A glutamate on one of the target's strands stands out at this site, touched at once by a strand, a helix and a loop of the starting binder. The target is an AraC-type DNA-binding protein from Actinomycetes, and the 63-residue minibinder pairs its strands with the target's while resting side chains against nearby helices. Every structure and outcome here is a computational prediction, not a measurement.

Target sequence: MAQPLQSYATSTAGGPTGTDSPATVTLCGAYELDQARTHPLLEDLPELVHLPAHLGRHPALRATVDLLAAELERPRLGTDAVVPALLDTLLLHILRAWLDEQRSSVTTAGWAAALNDPVTLAALQAIHRDAARPWTVATLAAEAGLSRAPFARRFATRLGQPPLTYLTWWRMTTAARLLRESDAPLRAIAARVGYASEFAFATAFKRQHGTAPGRYRRGA

Starting binder: MRVRFVVRARDTEEAREFADEVERELADSDGLYFAIKRLPDGDLDFVAFQDLGDFREYFEAAS

In silico complex, binder last:
């Protein structure tokens, strides 16, 4: 039962010295995940998330890492409150950076706004829970408790893209995971993400991922 | 409300000690374990694992 406490530790006995210029400084961390409160995208993260050396494309992630490193190197009054806040911020920026590497059009402002909007969040949860369901704007609106037109406007305003555009993006993201995690035939994966036609699936997949699904599975 | 850990790990041994500490503290909980390296050009290389064993092996292979 960890709900009243947050903790962290440091192993920096002397901090950086004259030996750190060619060597890498490694920060390591761990989050305990609670499935009841975990954002749906965390449940679908791959077993390995790799954001290679060009993280300069993610300046907020870099800034958060730099602030965290500075706090750990020179602890001071308030460090025990600052570090947990930076870790929460870091997790959100990791998620955003990963989404950007998947060629998502979701923006930081739209993502944060969607998390703070129960209507948009309900629709996102419905999509992530069952991407294969033949969702329409009307059925997603019903999940969110709105009629079609107000829902579509609110979703697009908060997330920066229309609901069915997001659904397609999520289906192709899910398909990529299934291709790497299983030997299922392409037709079966297409069906699991809501495509009756393997051809339509392959076309949409190539549009999003740049390669055909079969080639993607082989490690391309 | 979640137990969260962060340390500087300058080599594989420190990263392994971190993994041992996390295992003791998080025991039967699901986790997300990350490592960040600062490269010579000042850029960052980031990895995260959902399996603590894979996290340990990353440092053995990368060191």
């Amino acid at each position: 039962m960890a709900q009243p406490l947050q903790s962290y530790a440091t192993s920096t006995a002397g901090g950086p010295t004259g030996t750190d210029s060619p060597a890498t400084v490694t920060l390591c961390g761990a989050y305990e995940l609670d499935q009841a409160r975990t954002h749906p995208l965390l449940e679908d993260l791959p077993e390995l998330v790799h954001l290679p050396a060009h993280l300069g494309r993610h300046p907020a992630l870099r800034a958060t890492v730099d602030l965290l490193a500075a706090e750990l190197e020179r602890p001071r009054l308030g460090t025990d409150a600052v570090v947990p806040a930076l870790l929460d911020t870091l997790l959100l920026h990791i998620l955003r950076a990963w989404l950007d590497e998947q060629r998502s059009s979701v923006t930081t402002a739209g993502w944060a706004a969607a998390l703070n909007d129960p209507v948009t969040l309900a629709a996102l949860q419905a999509i992530h829970r069952d991407a294969a369901r033949p969702w329409t704007v009307a059925t997603l609106a019903a999940e969110a408790g709105l009629s079609r037109a107000p829902f579509a406007r609110r979703f697009a305003t908060r997330l920066g893209q229309p609901p069915l555009t997001y659904l397609t993006w999520w289906r192709m993201t899910t398909a990529a995971r299934l291709l790497r995690e299983s030997d299922a035939p392409l037709r079966a994966i297409a069906a699991r993400v809501g495509y009756a036609s393997e051809f339509a699936f392959a076309t949409a997949f190539k549009r999003q991922h740049g390669t055909a699904p079969g080639r993607y599975r082989r490690g391309a | 409300m979640r137990v969260r850990f962060v340390v500087r790990a300058r080599d594989t041994e420190e990263a392994r000690e971190f993994a041992d500490e996390v295992e003791r503290e998080l025991a039967d909980s699901d986790g997300l374990y990350f490592a960040i390296k600062r490269l010579p050009d000042g850029d960052l290389d980031f990895v995260a694992f959902q399996d603590l064993g894979d996290f340990r092996e990353y440092f053995e292979a990368a060191s």

All mutations are in the binder. Each variant is made from, and compared with, the incumbent, meaning the best design so far.

Problem: What does arginine in place of Val3 do?

Solution: It is expected to help, and the variant becomes the incumbent. On the first strand, valine offers the target's Glu32 only a backbone hydrogen bond. Arginine keeps that bond, lies against the glutamate and forms a salt bridge with it, so complementary charge probably explains the gain.

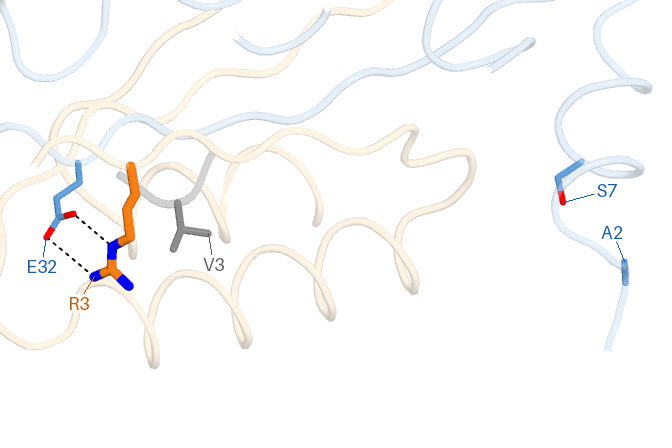
Arginine (orange) in place of Val3 (gray), with the target's Ser7 and Glu32 in blue. Throughout, dashed lines are the polar contacts of just the one model drawn; the description keeps to bonds found in a majority of the models.

Problem: Next door, how does glutamate in place of Arg2 fare?

Solution: Predicted binding is about the same, and the incumbent stays. Both side chains touch the target's Asp34. Glutamate also reaches the target's Met1, but brings like charges together at Asp34, and these effects may be small or may cancel.

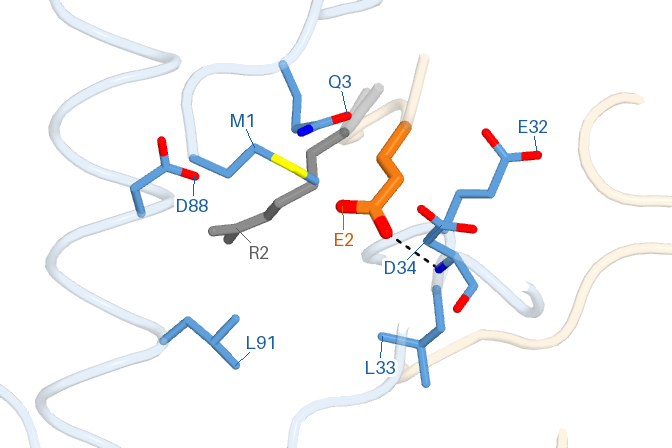
Glutamate in place of Arg2, near the target's Met1, Glu32 and Asp34.

Problem: What comes of serine in place of Val6, lysine in place of Leu32 and methionine in place of Phe55?

Solution: The set is expected to hurt greatly and is dropped. In the incumbent, Val6 meets the target's Leu72 and Leu87, Leu32 its Tyr31, and Phe55 its Cys28. The variant cannot be placed reliably on the target. Polar groups at hydrophobic contacts are a plausible cause, though no mutation is isolated.

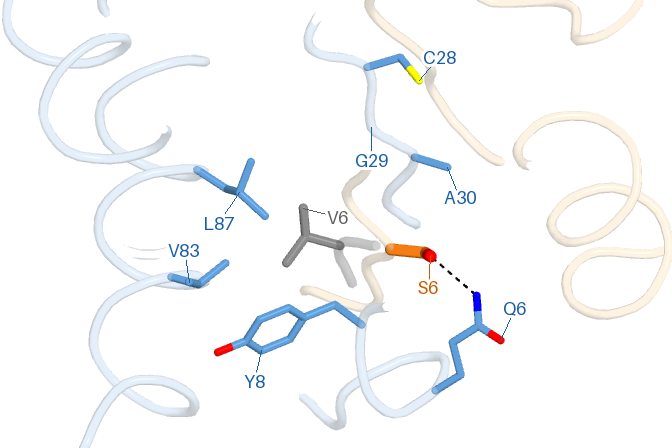
Serine in place of Val6, with the target's Val83 and Leu87.

Problem: Does leucine in place of Ala9 matter?

Solution: No real change is expected, so alanine stays. Leucine preserves the first strand's backbone bond to the target's Thr26 and adds contact with its Cys28, to no evident benefit.

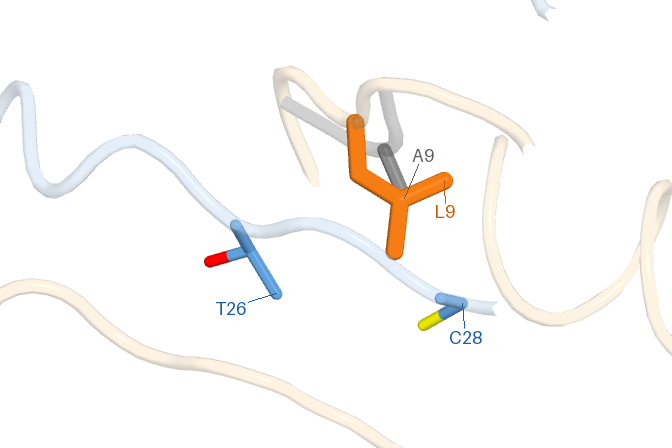
Leucine in place of Ala9 by the target's Thr26 and Cys28, with the old binder laid onto the new pose.

Problem: What about tyrosine in place of Leu32, glutamate in place of Arg38 and lysine in place of Phe55?

Solution: Together they are expected to hurt, and none is kept. Tyrosine reaches additional target leucines, but the second strand loses Arg38's salt bridge to the target's Asp66, and lysine gives up Phe55's contact with the target's Cys28. Those losses may outweigh the added packing.

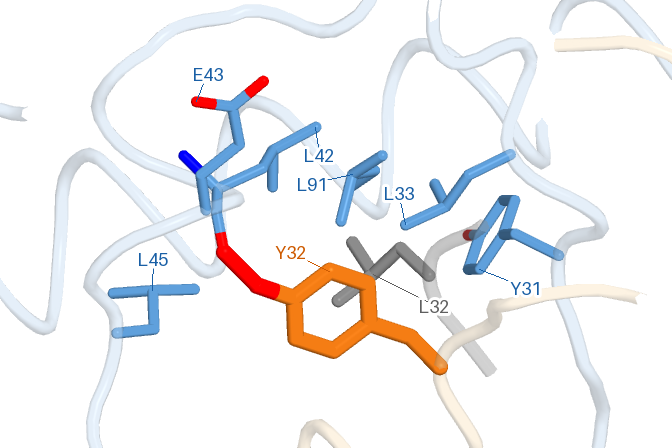
Tyrosine in place of Leu32, among the target's Tyr31, Leu33, Leu42 and Leu45.

Problem: How do asparagine in place of Asp41 and leucine in place of Val47 compare?

Solution: The pair is predicted to be neutral and is not adopted. Loop position 41 has no lasting target contact either way. On the third strand, leucine retains valine's contact with the target's His50 but not its Leu48. The binder's Asp43 also loses its salt bridge to the target's Arg62, apparently at little cost.

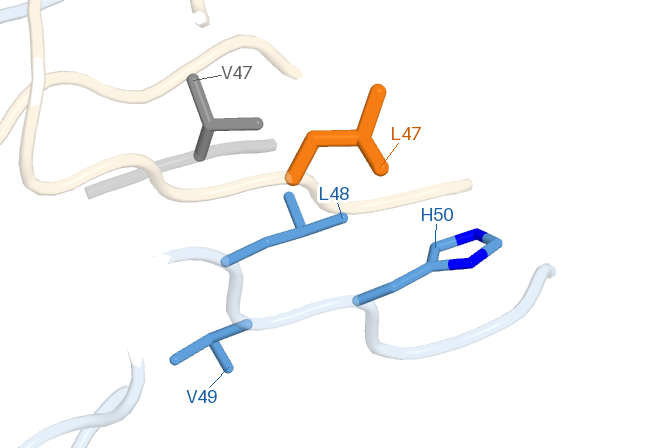
Leucine in place of Val47, beside the target's Leu48 and His50.

Problem: What follows from phenylalanine in place of both Leu26 and Asp45?

Solution: This variant is expected to hurt badly and is discarded. Leu26, on the first helix, rests against the target's Glu32, which the new ring only grazes. At position 45, a hydrogen bond to the target's His50 gives way to packing against its His50 and Pro52. The binder shifts, suggesting that one or both rings fit poorly in the original arrangement.

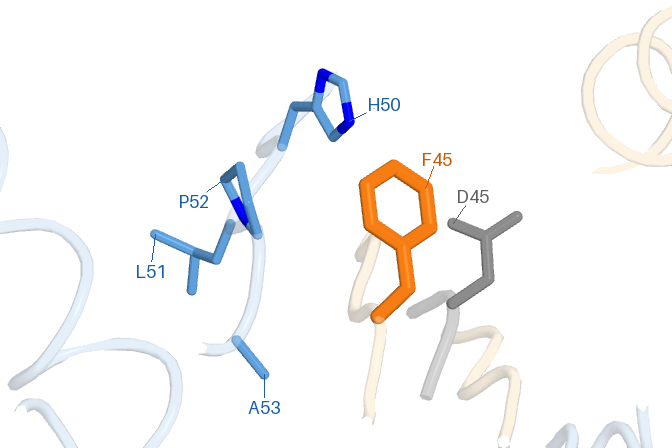
Phenylalanine in place of Asp45, with the target's His50 and Pro52.

Problem: What is the effect of lysine in place of Asp41?

Solution: Little difference is expected, and the incumbent stands. Neither side chain engages the target steadily, probably why this loop tolerates a reversed charge.

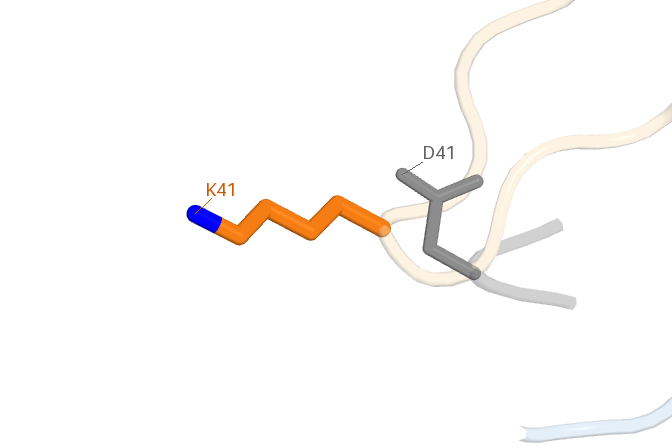
Lysine in place of Asp41, with no target residue near enough to draw.

Problem: What happens with histidine in place of both Met1 and Phe59?

Solution: Modelled binding stays level, and neither is kept. The binder's first residue only brushes the target in either form. On the second helix, histidine loosens Phe59's contact with the target's Cys28, which seems dispensable here.

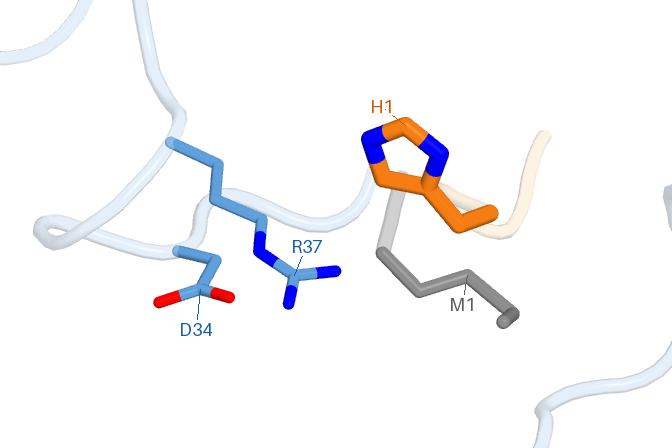
Histidine in place of Met1, near the target's Asp34 and Arg37.

Problem: How does the binder respond to glutamine in place of Asp30 and histidine in place of Pro40?

Solution: These loop mutations are expected neither to help nor to hurt, and are left behind. Glutamine keeps the backbone bond to the target's Leu33, packs against it and hydrogen-bonds to the target's Gln35, while position 40 remains unengaged. The contacts do not explain why nothing is gained.

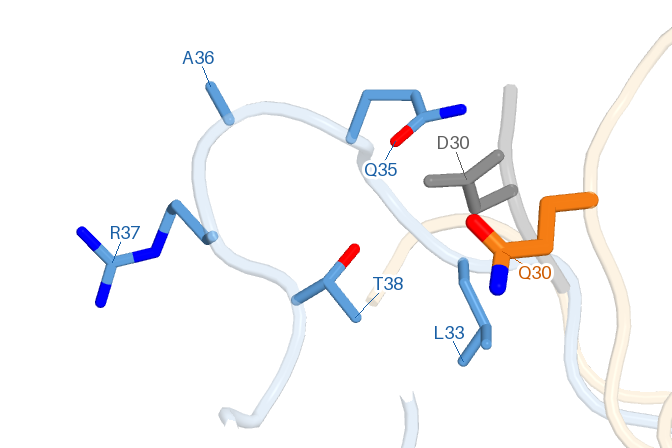
Glutamine in place of Asp30, with the target's Leu33 and Gln35.

Problem: Does isoleucine in place of Leu44 change anything?

Solution: The prediction hardly moves, so leucine remains. Both isomers lie against the target's helical Arg62 and Val65, and a new backbone bond to its Ala53 brings no clear advantage.

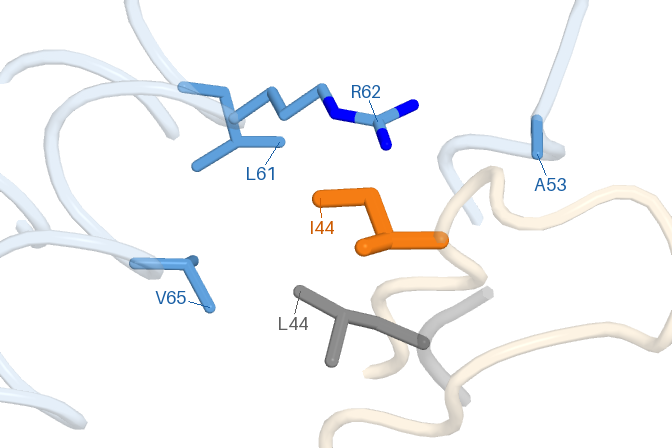
Isoleucine in place of Leu44, by the target's Ala53, Arg62 and Val65.

Problem: What results from histidine in place of Arg2, methionine in place of Glu14 and lysine in place of Asp43?

Solution: They are expected to hurt severely and are rejected. No dependable bound arrangement emerges. Previously Arg2 touched the target's Asp34, Glu14 had no steady partner, and Asp43 formed a salt bridge with the target's Arg62. Lysine might repel that arginine, since merely losing the bridge was tolerated earlier, but the other mutations could contribute.

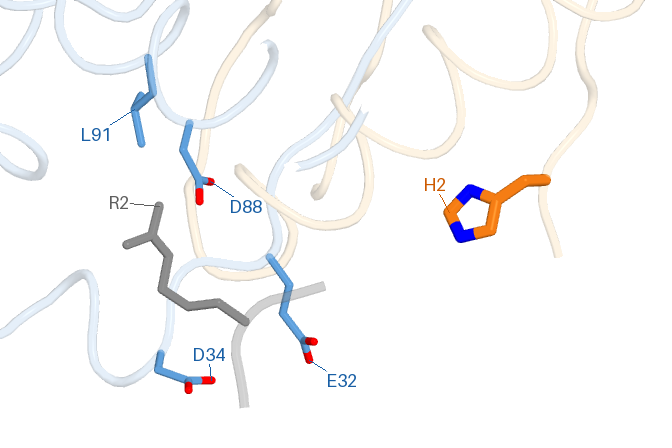
Histidine in place of Arg2 near the target's Glu32 and Asp34, with the variant laid onto the earlier design's pose.

Problem: What do alanine in place of Gly31 and leucine in place of Ala48 bring?

Solution: The pair is expected to help, and both enter the incumbent. Position 31 still only skims the target. Leucine maintains the third strand's backbone bond to the target's Val49 and reaches Leu91 on a target helix, while the binder's Arg2 gains a salt bridge to the target's Glu32. Better hydrophobic packing is a reasonable explanation, although neither mutation is tested alone.

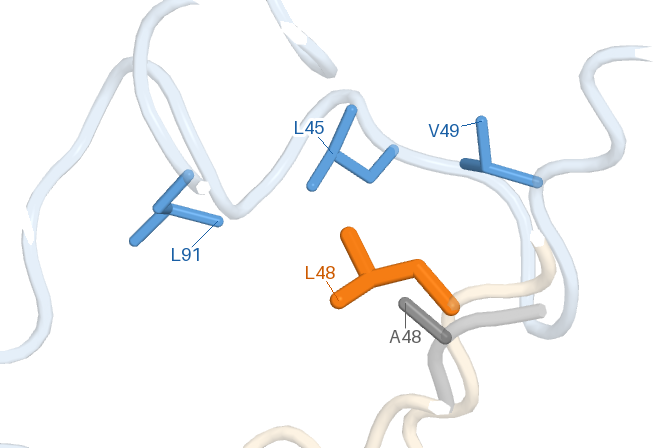
Leucine in place of Ala48, with the target's Leu45, Val49 and Leu91.

Problem: And asparagine in place of Asp28?

Solution: It is expected to make little difference and is not kept. This loop residue loses only a glancing contact with the target's Gln35.

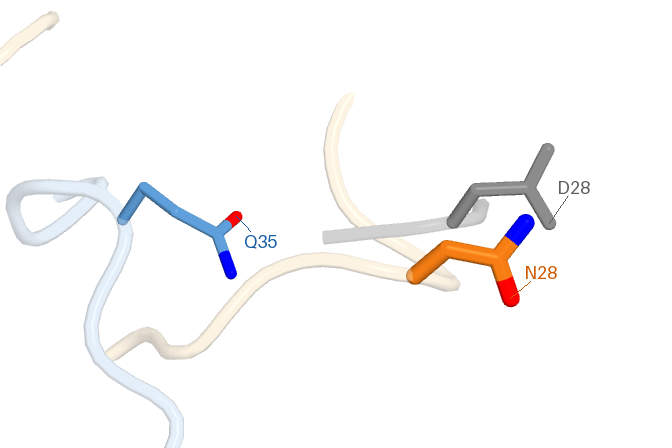
Asparagine in place of Asp28, near the target's Gln35.

Problem: How does methionine in place of Leu39 perform?

Solution: Computed binding is essentially unchanged, leaving the incumbent as it is. Leucine, on the second strand, rests on the target's Ala53, whereas methionine scarcely reaches it, so that contact appears minor.

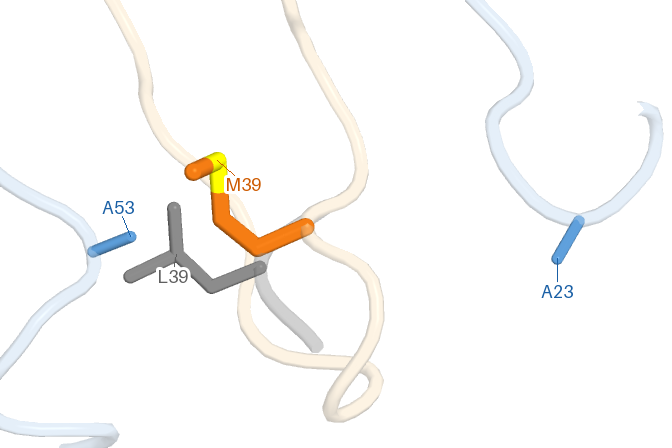
Methionine in place of Leu39, with the target's Ala23 and Ala53.

Problem: What does tyrosine in place of Val6 do?

Solution: Tyrosine is expected to hurt, so valine stays. The ring still meets the target's Leu72 and Leu87 and adds its Val83, but a backbone bond to the target's Ser7 disappears, as does contact between the binder's Arg8 and the target's Leu27. A bulky, polar-tipped side chain may disturb how the strand sits on this hydrophobic patch.

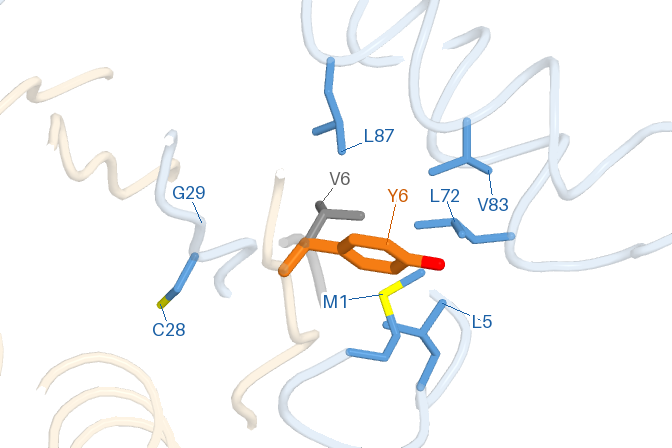
Tyrosine in place of Val6, among the target's Leu72, Val83 and Leu87.

Problem: What comes of tyrosine in place of Arg10, glutamine in place of Leu44 and threonine in place of Phe46?

Solution: The combination is expected to help and becomes the incumbent. Loop position 10 trades the target's Ser11 and Thr12 for its Val25. Glutamine keeps contact with the target's Arg62 and Val65 and adds the backbone bond to its Ala53, as isoleucine did without benefit. Threonine retains a backbone bond to the target's Leu51 and contact with its Ile94, but sheds phenylalanine's other packing. These contacts do not clearly explain the gain or single out a mutation.

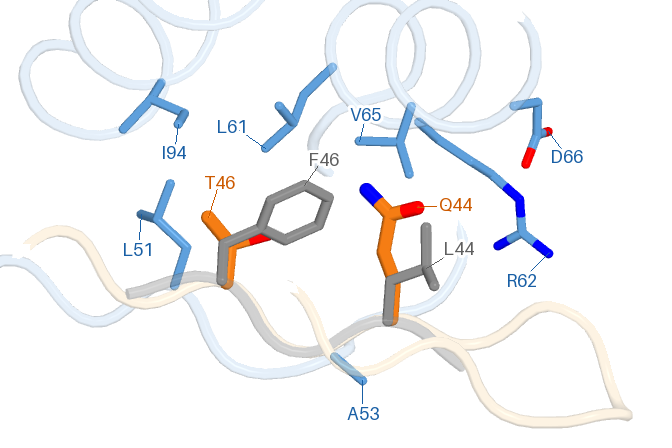
Threonine in place of Phe46 and glutamine in place of Leu44, with the target's Leu51, Ala53, Arg62, Val65 and Ile94.

This incumbent is the best design overall, predicted to bind far better than the start. It carries Arg3, Tyr10, Ala31, Gln44, Thr46 and Leu48.

Final binder: MRRRFVVRAYDTEEAREFADEVERELADSDALYFAIKRLPDGDQDTVLFQDLGDFREYFEAAS

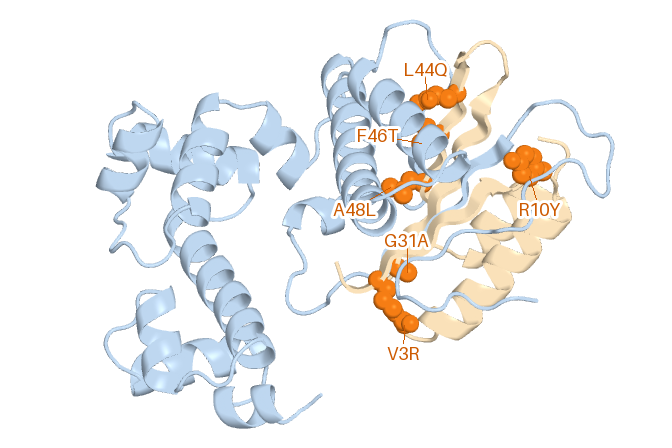
The final complex, with the target pale blue, the binder pale orange and side chains that differ from the start as orange spheres.

The predictions favor a binder whose strands pair with the target's backbone from Val25 to Leu33 and from Glu47 to Ala53. On that frame, they favor arginine at binder position 3, facing the target's Glu32, and compact, hydrophobic valine at 6, against its Leu72 and Leu87. Evidence from combined mutations also supports leucine at 48 reaching the target's Leu91, arginine at 38 opposite its Asp66, aspartate at 45 bonding to its His50, and hydrophobic residues at 32 and 55. Polar residues at 44 and 46 are favored in company with tyrosine at 10.

The predictions disfavor tyrosine at binder position 6, along with the combinations containing serine at 6 and lysine at 32, glutamate at 38 and lysine at 55, phenylalanines at 26 and 45, or lysine at 43. They are largely indifferent to the changes tried at loop positions 28, 30, 40 and 41, and extra contacts alone do not reliably improve predicted binding.